Target, a SnoaL-like protein from Solirubrobacter (the sequence may be one domain of it): MTNDRVAVATLIARLYELLDEQRFDELDSVYADDAVLRFPNGELRGLTEVTAKARARAEQYPRMQHLNTDLRVEVDGDRAHGRSNHLAIHFEASGKRYDAGLVHHFEAARTAVGWRLVRVTGDLVWST
Starting nanobody, numbered straight along the chain and not by an antibody scheme: EVQLVESGGGLVQAGGSLRLSCVASGITDSNPELAWYRQPPGNERDWVATIEGKYTFYADSVKGRFTVSRDNAKNTLYLQMNSLEPEDTATYYCWDFWRHIWGQGTLVTVSS

Structure prediction before any mutation:
Amino acid sequence: MTNDRVAVATLIARLYELLDEQRFDELDSVYADDAVLRFPNGELRGLTEVTAKARARAEQYPRMQHLNTDLRVEVDGDRAHGRSNHLAIHFEASGKRYDAGLVHHFEAARTAVGWRLVRVTGDLVWST
Amino acid sequence: EVQLVESGGGLVQAGGSLRLSCVASGITDSNPELAWYRQPPGNERDWVATIEGKYTFYADSVKGRFTVSRDNAKNTLYLQMNSLEPEDTATYYCWDFWRHIWGQGTLVTVSS
């Protein structure tokens, strides 16, 4: 029997695996169709916009690594909330590196096909 | 020293158009990440539009009316604002994501 807290944590880990490996056609396995992402550089609504942003990021920064640590997950019935420290590492094709440190907040909902992320927000702490 | 300088604001009638400019000096990046924000009177700054490489992203409230673009030769970010409404009244700011720096802003007033 899989603990719901573990299932949500696994979902969040899979998100960054997909982004780092540029498996953008699989993002529907982690995001709900109506997911909302809010970051300092914009708000994205729905899987189409979220996927387009991910592709745009990969085009500008061919190598990225997202490190998501200190994750706390709380489950309340069919909803869950998560909080993590987040380090996003970006390299341009030239090799120039850009990093950002954030606090991420996650909201997830249980669906007929499993847990899905419905909201991700990032509060910028620092960037270089 | 990196500086962002906005210009092009002013008073305009509802339904009108304005084009804002943000000149980025001291930036040597080949593809800087720049965005437009706005701060309506008495409110917090809200994101408006971002350009990342060839991709553009817009807040729902401005989609179809505003267009962000960039001239890399001039290190200038533009915001073309069409079909302006009184709720578009705000100070508009240019923002550099990686350096976390702001311009001084340019005021846009849309009268009914």
Every structure and every binding outcome below comes from computation; nobody has measured any of it.

Variant 1: Tyr55 and Phe57

This variant puts arginine in place of Tyr55 and serine in place of Phe57, both in CDR2. Provided both mutations are present, the binder's hold on the target is predicted to loosen badly, so the parent sequence stays as it is. In the parent, Tyr55 packs against the target's Ala56 and Glu59 and hydrogen-bonds to Glu59, while Phe57 packs on the target's Leu44, Lys53 and Ala56. The variant's modelled placement is too uncertain to read new contacts from. My inference is that small, polar serine can't replace the greasy surface of phenylalanine, but the two mutations came together, so neither can be blamed alone.

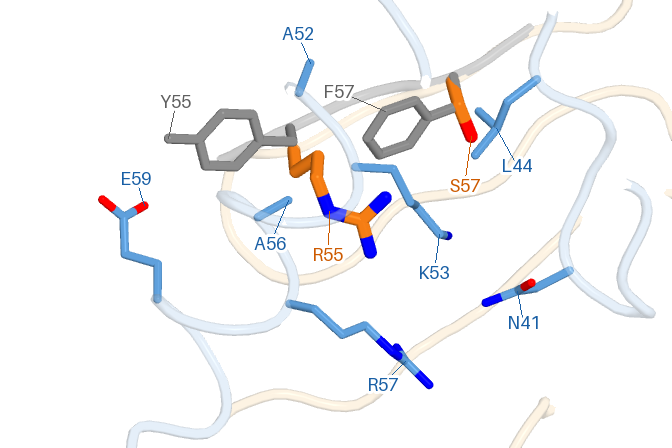
Arginine in place of Tyr55 and serine in place of Phe57, laid onto the earlier design's pose, with old side chains in gray, new ones in orange and target residues, including Leu44, Lys53, Ala56 and Glu59, in blue. The close-ups each come from a single predicted structure, whose polar contacts are dashed; the text counts only contacts that most of the models share.

Variant 2: Phe57 and Trp98

Here tryptophan goes in place of Phe57 in CDR2, and tyrosine in place of Trp98 in CDR3. Benchmarked against the parent sequence, the variant is predicted to rank lower for binding, and it isn't carried forward. Trp57 keeps all of Phe57's packing, on the target's Leu44, Lys53 and Ala56. Trp98 starts out packed among the target's Tyr61, His90, Tyr98, Asp99, Ala100 and Ser127. Tyr98 of the binder gains hydrogen bonds to the target's Arg57 and His90, yet gives up packing on His90, Ala100 and Ser127. The likely reason is that tyrosine is smaller and fills this patch less well, even with more polar contacts.

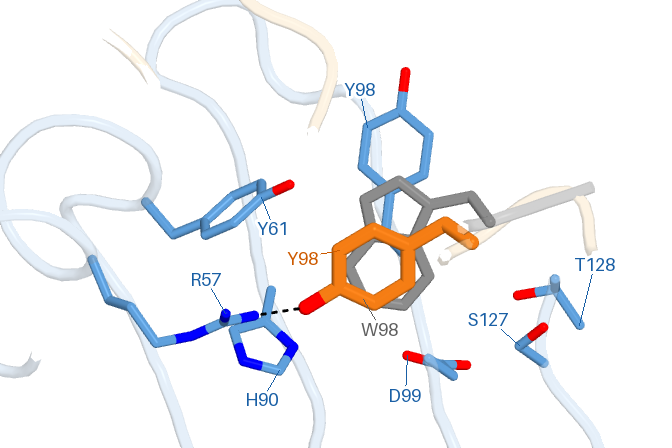
Tyrosine in place of Trp98, with the target's Arg57, Tyr61, His90, Tyr98, Asp99, Ser127 and Thr128 drawn.

Variant 3: Glu52 and Trp95

The mutations are serine in place of Glu52 in CDR2 and valine in place of Trp95 in CDR3. Our calculations disfavor complex formation with the target relative to the parent sequence, which is kept. Glu52 makes salt bridges with the target's Lys53 and Arg57 and a hydrogen bond to Asn41; Ser52 only grazes Ala56, Arg57 and Gln60. Trp95 packs on the target's Pro40 and Asn41, whereas Val95 holds no lasting contact. Losing a negative charge that faces two positive target residues probably hurts, though the loss of Trp95 may matter just as much.

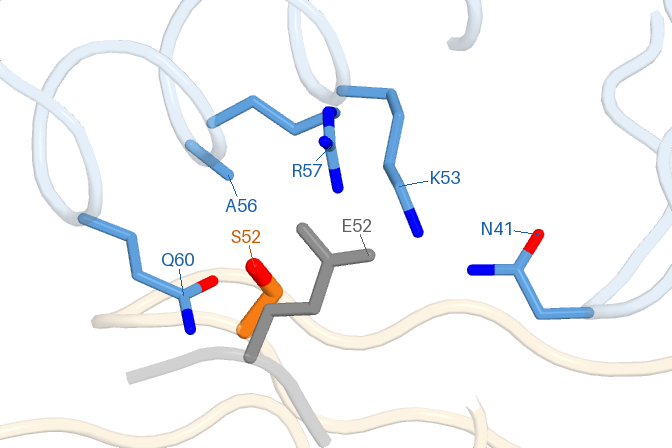
Serine in place of Glu52, with the target's Asn41, Lys53, Ala56, Arg57 and Gln60 drawn.

Variant 4: Glu33 and Phe97

This one has tyrosine in place of Glu33 in CDR1 and tryptophan in place of Phe97 in CDR3. For this pair, the model expects binding to fall a long way, and the parent sequence is unchanged. Glu33 starts with a salt bridge to the target's Arg57 and a hydrogen bond to Tyr61. Tyr33 keeps the hydrogen bond and adds packing on the target's Tyr98, but has no charge to offer Arg57. Trp97 still packs on Pro40 and Asn41 but loses the backbone hydrogen bond to Ser127. Nearby, the binder's Trp98 also lets go of the target's Tyr61. I'd suspect the missing charge at 33, without being able to separate it from the change at 97.

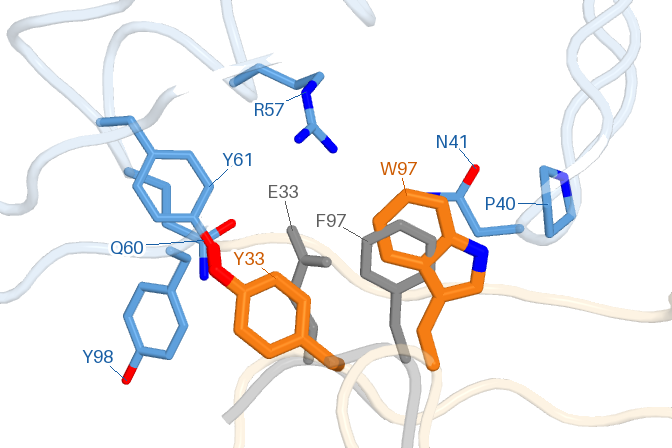
Tryptophan in place of Phe97 and tyrosine in place of Glu33, with the target's Pro40, Asn41, Arg57, Gln60, Tyr61 and Tyr98 drawn.

Variant 5: Asp29 and Phe57

Tryptophan stands in place of Asp29 in CDR1, and aspartate in place of Phe57 in CDR2. As a result of the two mutations, predicted affinity decreases sharply, and the parent sequence carries on. Asp29 forms a salt bridge with the target's Lys96, and Phe57 has the packing on Leu44, Lys53 and Ala56 described earlier. No trustworthy new contacts can be read for either replacement. A plausible reading is that tryptophan removes the charge partner of Lys96 while aspartate puts a charge where a greasy ring was; the pair doesn't say which costs more.

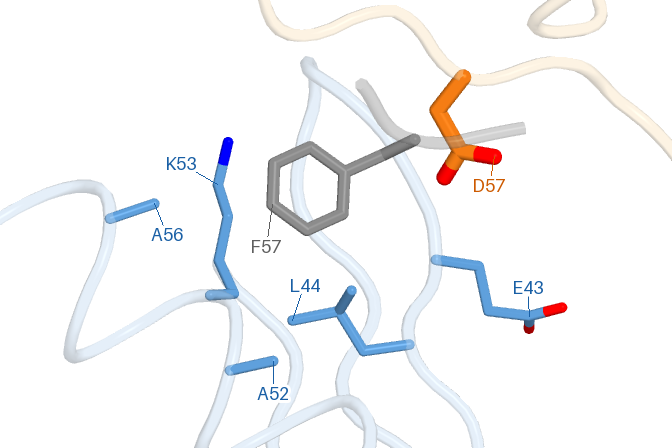
Aspartate in place of Phe57, with the target's Glu43, Leu44, Ala52, Lys53 and Ala56 drawn.

Variant 6: Phe57 and Phe97

Tryptophan again goes in place of Phe57, this time with methionine in place of Phe97 in CDR3. If both mutations are applied to the binder, binding is predicted to go up, and this variant becomes the new parent sequence. Trp57 packs on the target's Leu44 and Lys53 and adds a hydrogen bond to the backbone of Asn41. Met97 keeps its packing on Asn41 and its backbone hydrogen bond to Ser127, but drops Pro40. Some neighboring contacts go too, including Glu52's hydrogen bond to Asn41. The larger aromatic at 57 may help, since it offers both surface and a polar group, but the credit is shared with Met97.

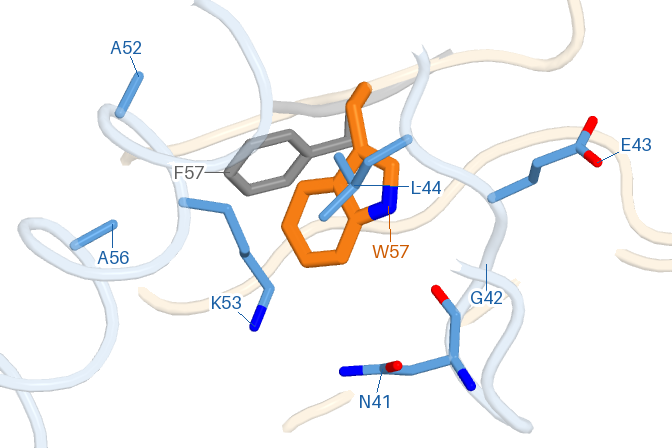
Tryptophan in place of Phe57, with the target's Asn41, Gly42, Glu43, Leu44, Ala52, Lys53 and Ala56 drawn.

Variant 7: Asp29 and Glu33

Both mutations are in CDR1: arginine in place of Asp29 and tyrosine in place of Glu33. Provided they are present, the binder's hold on the target is predicted to loosen greatly, so the parent sequence stays. In it, Asp29 pairs with the target's Lys96 and also touches Tyr98, while Glu33 pairs with Arg57 and hydrogen-bonds to Tyr61. The variant's pose is too unsure to give new contacts. The simplest inference is charge: arginine would face Lys96 with a like charge, and tyrosine leaves Arg57 without its partner.

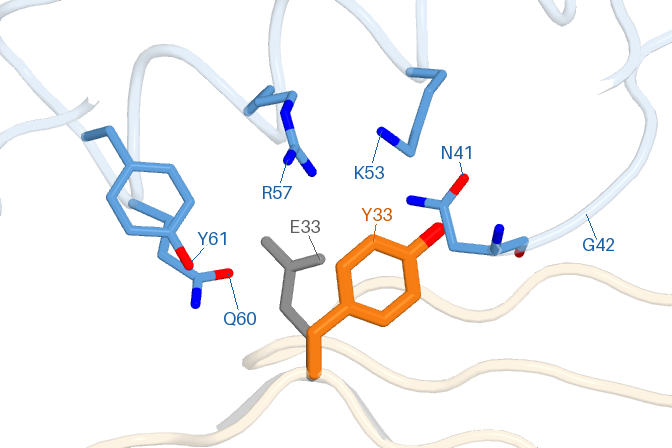
Tyrosine in place of Glu33, laid onto the earlier design's pose, with the target's Asn41, Gly42, Lys53, Arg57, Gln60 and Tyr61 drawn.

Variant 8: Glu52 and Trp98

Lysine takes the place of Glu52, and leucine the place of Trp98. Benchmarked against the parent sequence, this variant is predicted to rank far lower for binding, and it is dropped. The modelled binder settles in a different pose. Lys52 hydrogen-bonds to the backbone of the target's Pro62 instead of pairing with Lys53 and Arg57, and Leu98 merely brushes Arg63 instead of sitting among Tyr61, His90, Tyr98, Asp99 and Ala100. Lysine would probably repel the two positive target residues that glutamate attracts, though losing Trp98 could also unseat the binder.

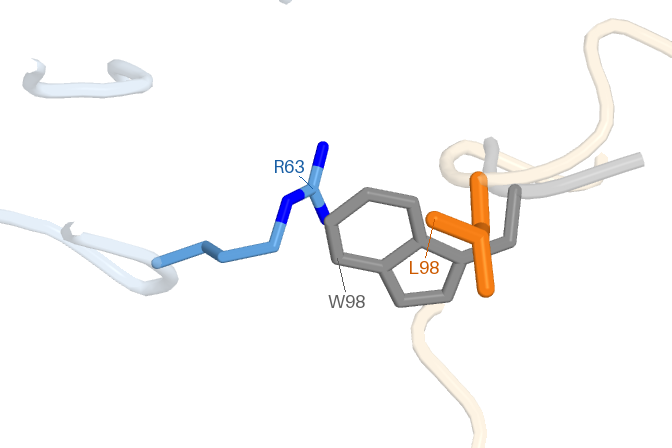
Leucine in place of Trp98, with the old binder laid onto the new pose and the target's Arg63 drawn.

Variant 9: Gly53 and His100

The mutations are arginine in place of Gly53 in CDR2 and asparagine in place of His100 in CDR3. Our calculations favor complex formation with the target over the parent sequence, so both are carried forward. The contacts don't explain this well. Gly53's backbone hydrogen bond to the target's Gln60 is replaced by a glancing touch from Arg53, and His100's packing on Leu124 becomes a light touch of Leu124 and Ser127 by Asn100. Elsewhere, Glu52 regains its hydrogen bond to Asn41 and Trp95 now packs on Leu124, but Asn31 loses its backbone hydrogen bond to Gln60.

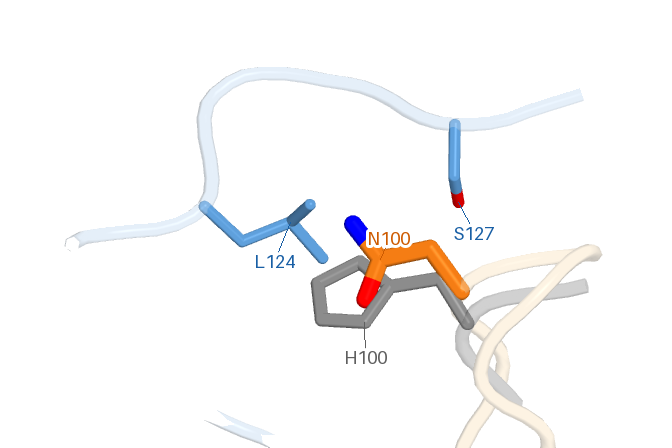
Asparagine in place of His100, with the target's Leu124 and Ser127 drawn.

Variant 10: Ser30 and Glu33

In CDR1, threonine goes in place of Ser30 and lysine in place of Glu33. For this pair, the model expects binding to fall steeply, and the parent sequence holds its place. Ser30 hydrogen-bonds to the target's Glu92, and Glu33 again pairs with Arg57 and contacts Tyr61. The new arrangement can't be read with any confidence. Threonine is a mild change that keeps the hydroxyl, so I lean toward the charge reversal at 33, which would set lysine against Arg57, as the main problem. That remains a guess, as the mutations weren't separated.

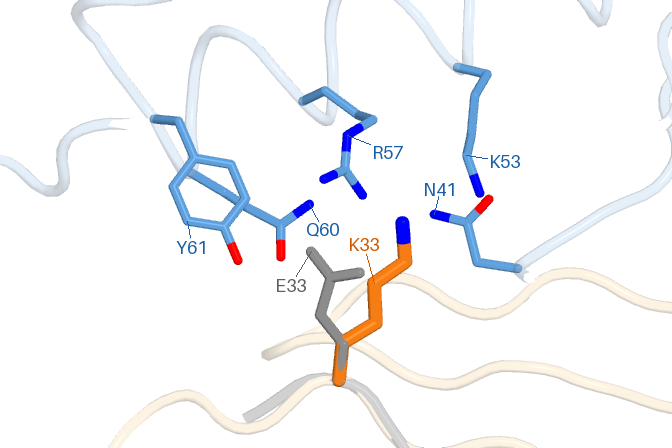
Lysine in place of Glu33, laid onto the earlier design's pose, with the target's Asn41, Lys53, Arg57, Gln60 and Tyr61 drawn.

Variant 11: Glu52 and Trp57

Two CDR2 positions change: phenylalanine in place of Glu52 and histidine in place of Trp57. As a result, predicted affinity decreases by a large margin, and neither mutation is kept. Glu52 has salt bridges to the target's Lys53 and Arg57 plus hydrogen bonds to Asn41 and Gln60; Trp57 packs on Leu44, Ala52 and Lys53. No dependable contacts emerge for the replacements. Phenylalanine can't answer the positive charges, which probably contributes, while histidine is a smaller and more polar ring than tryptophan.

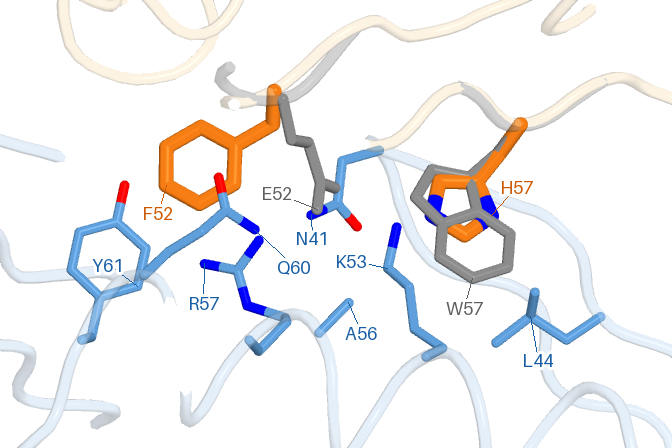
Histidine in place of Trp57 and phenylalanine in place of Glu52, laid onto the earlier design's pose, with the target's Asn41, Leu44, Lys53, Ala56, Arg57, Gln60 and Tyr61 drawn.

Variant 12: Glu33 and Trp98

Glutamine goes in place of Glu33, and asparagine in place of Trp98. If both are applied to the binder, binding is predicted to go down heavily, so the parent sequence is retained. Gln33 trades the salt bridge with the target's Arg57, and its contacts with Tyr61, for a hydrogen bond to Tyr98. Asn98 keeps just a hydrogen bond to Ser127 out of Trp98's broad set of contacts. Asp29 also loses its salt bridge with Lys96. Glutamine is close to glutamate in size but neutral, so the charge itself seems to matter, though the loss of the large aromatic at 98 clouds that reading.

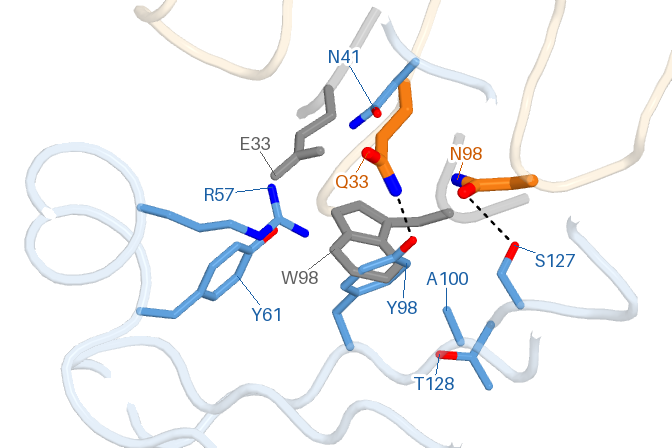
Asparagine in place of Trp98 and glutamine in place of Glu33, with the target's Asn41, Arg57, Tyr61, Tyr98, Ala100, Ser127 and Thr128 drawn.

Variant 13: Trp57 and Met97

This variant has alanine in place of Trp57 and phenylalanine in place of Met97, the latter restoring the starting residue. Provided both are present, the binder's hold on the target is predicted to loosen, and the parent sequence stands. Ala57 makes no lasting contact where Trp57 packed on the target's Leu44, Ala52 and Lys53. Phe97 keeps the backbone hydrogen bond to Ser127 and shifts its packing from Asn41 to Leu124. Next door, Lys54 and Tyr55 both lose their contacts with Glu59. Alanine is probably just too small to cover the surface that tryptophan covers.

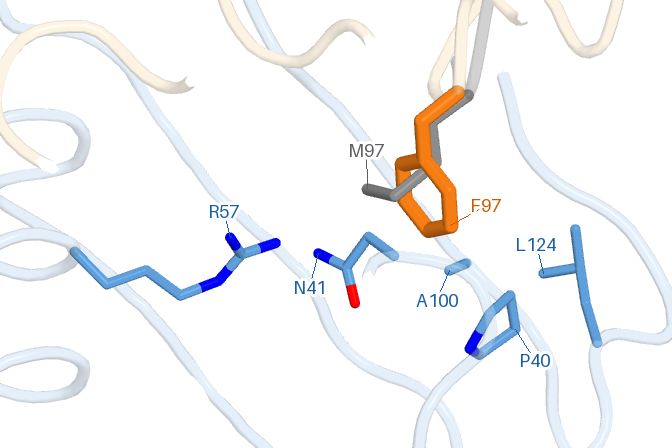
Phenylalanine in place of Met97, with the target's Pro40, Asn41, Arg57, Ala100 and Leu124 drawn.

Variant 14: Asp29 and Trp95

Valine goes in place of Asp29, and isoleucine in place of Trp95. Benchmarked against the parent sequence, the variant is predicted to rank much lower for binding, and it goes no further. Asp29 holds its salt bridge with the target's Lys96 and packs on Tyr98, and Trp95 packs on Pro40 and Leu124. The replacements have no reliably modelled contacts. Valine can't pair with a lysine, which likely plays a part; isoleucine is greasy too, but lacks tryptophan's broad aromatic face.

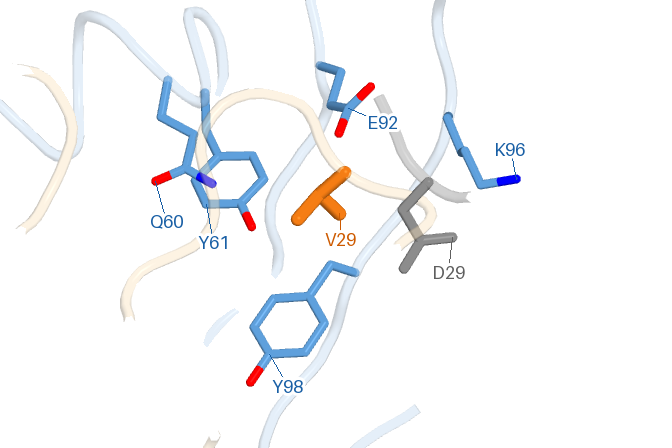
Valine in place of Asp29, with the target's Gln60, Tyr61, Glu92, Lys96 and Tyr98 drawn.

Variant 15: Thr50 and Trp98

Lysine is used twice, in place of Thr50 in CDR2 and in place of Trp98 in CDR3. Our calculations strongly disfavor complex formation with the target, and the parent sequence remains. Thr50 hydrogen-bonds to the backbone of the target's Asn41 and packs on that residue. Trp98 packs on Tyr61, His90, Tyr98 and Asp99, with backbone hydrogen bonds to Ser127 and Thr128. What the lysines do can't be read reliably. A flexible charged chain is likely a poor stand-in for tryptophan in a largely aromatic patch, but Thr50 may share the blame.

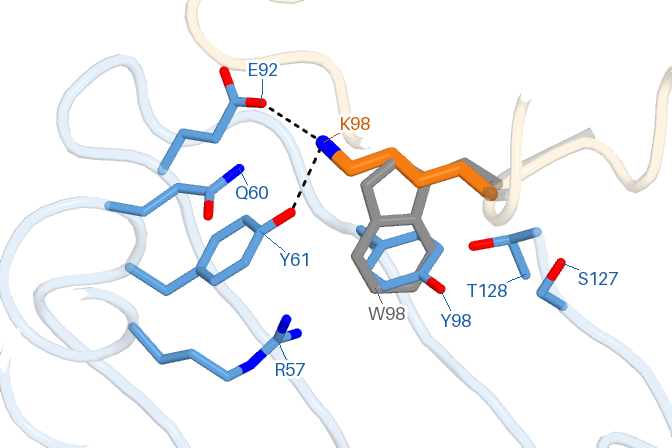
Lysine in place of Trp98, with the target's Arg57, Gln60, Tyr61, Glu92, Tyr98, Ser127 and Thr128 drawn.

Variant 16: Asp29 and Leu34

Two conservative CDR1 mutations come next: glutamate in place of Asp29 and valine in place of Leu34. For this pair, the model expects binding to rise, and both enter the new parent sequence. Glu29 keeps the negative charge but only lightly touches the target's Lys96, where Asp29 had a salt bridge. Position 34 has no lasting target contact before or after, so any effect there would be indirect. The visible gain is at Pro32, which now packs on the target's Tyr61, Glu92 and Tyr98. That added packing may be what helps, though which mutation brings it about is unclear.

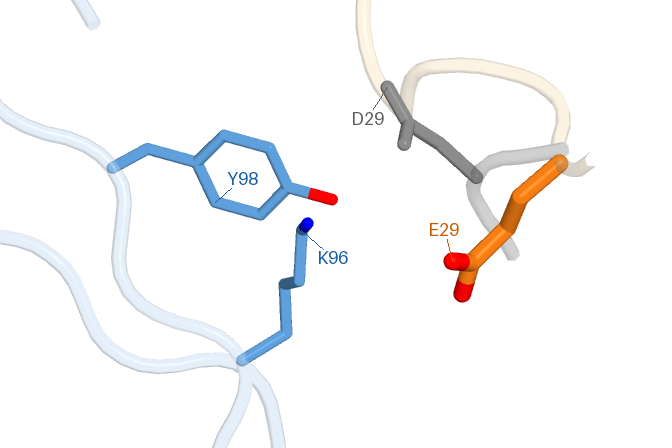
Glutamate in place of Asp29, with the target's Lys96 and Tyr98 drawn.

Variant 17: Pro32 and Arg53

Asparagine goes in place of Pro32, and glycine returns in place of Arg53. As a result of these mutations, predicted affinity decreases, and the parent sequence is kept. Pro32 has its packing on the target's Tyr61, Glu92 and Tyr98, while Asn32 just grazes Gln60. Arg53 now makes a salt bridge with Glu92, packs on Gln60 and hydrogen-bonds to it through its backbone; Gly53 is left with a faint touch of Gln60. Glycine has no side chain to pair with Glu92, a likely cost, but the loss at Pro32 arrives with it.

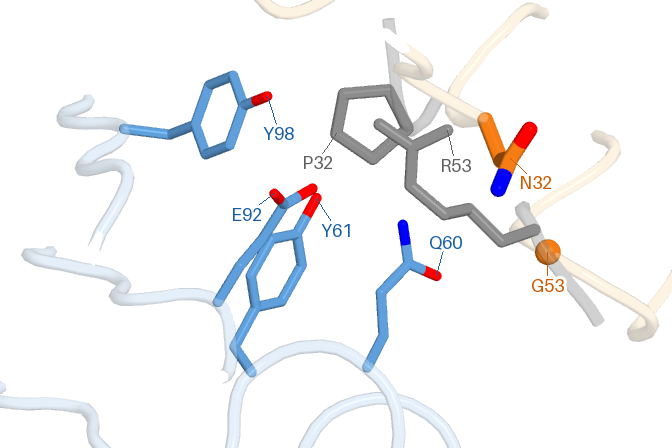
Asparagine in place of Pro32 and glycine in place of Arg53, with the target's Gln60, Tyr61, Glu92 and Tyr98 drawn.

Variant 18: Pro32 and Trp98

Methionine goes in place of Pro32, and tyrosine in place of Trp98. If both are applied to the binder, binding is predicted to go down severely, and the parent sequence is left alone. Met32 finds no lasting contact in place of Pro32's packing. The binder's Tyr98 packs only on the target's Tyr98 and keeps the backbone hydrogen bond to Ser127, losing the rest of Trp98's packing and its hydrogen bond to Tyr61. As before, tyrosine is probably too small for this patch, with Pro32 a possible second cause.

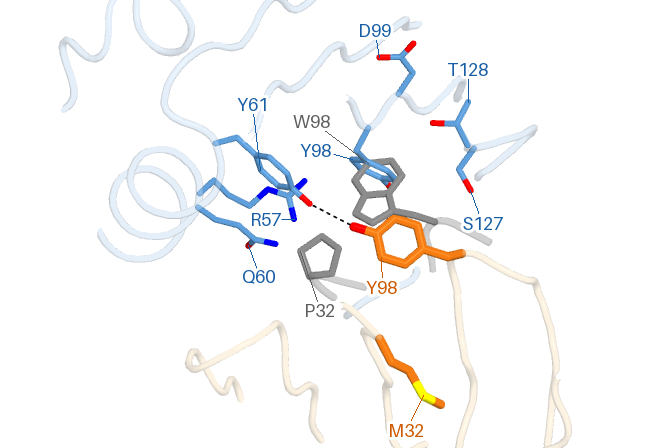
Tyrosine in place of Trp98 and methionine in place of Pro32, with the target's Arg57, Gln60, Tyr61, Tyr98, Asp99, Ser127 and Thr128 drawn.

Final design and what this target wants

The overall best is the parent sequence left standing after variant 16. It differs from the start by Glu29, Val34, Arg53, Trp57, Met97 and Asn100, and is predicted to bind far better than the starting nanobody: EVQLVESGGGLVQAGGSLRLSCVASGITESNPEVAWYRQPPGNERDWVATIERKYTWYADSVKGRFTVSRDNAKNTLYLQMNSLEPEDTATYYCWDMWRNIWGQGTLVTVSS

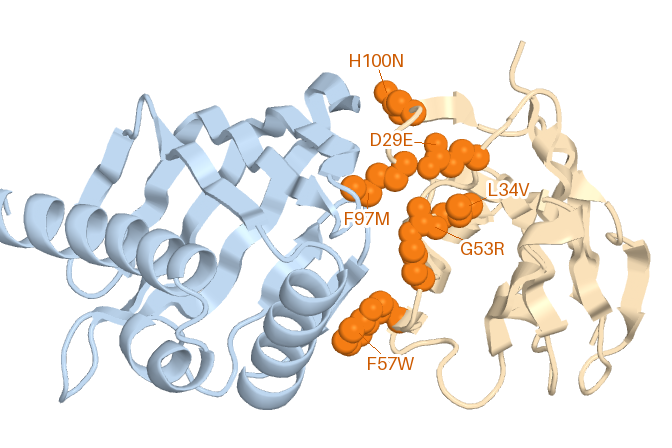
The whole final complex, with the target in pale blue, the binder in pale orange and the side chains that differ from the start as orange spheres.

All mutations came in pairs, so these lessons are what the predictions favor, not proven single effects.

The predictions favor a large aromatic at binder position 98, among the target's Tyr61, His90, Tyr98 and Asp99. Every variant that replaces Trp98, with tyrosine, leucine, asparagine or lysine, ranks lower. Trp95 also looks worth keeping, since valine and isoleucine both come with losses. At 57, a bulky aromatic suits the surface around Leu44, Lys53 and Ala56: tryptophan is in the best design, while serine, aspartate, histidine and alanine all appear in weaker ones.

Charge is the other theme. The target's Lys53 and Arg57 call for acids, which Glu33 and Glu52 supply; neutral or positive replacements at either position always accompany a predicted loss. Position 29, near Lys96, tolerates aspartate or glutamate, but not, in the pairs tried, tryptophan, arginine or valine. Arg53 can pair with the target's Glu92, and Pro32 adds packing beside it.

Met97 belongs to the best design, though its own share of the gain is unknown. Thr50 and Tyr55 were each changed only once, in heavily losing pairs, so keeping them is the cautious choice. Asp60 and Lys63, which pair with the target's Arg45 and Glu49, were never tested.

What to avoid, then, is positive charge facing Lys53, Arg57 or Lys96, and small or polar side chains where Trp57 and Trp98 sit.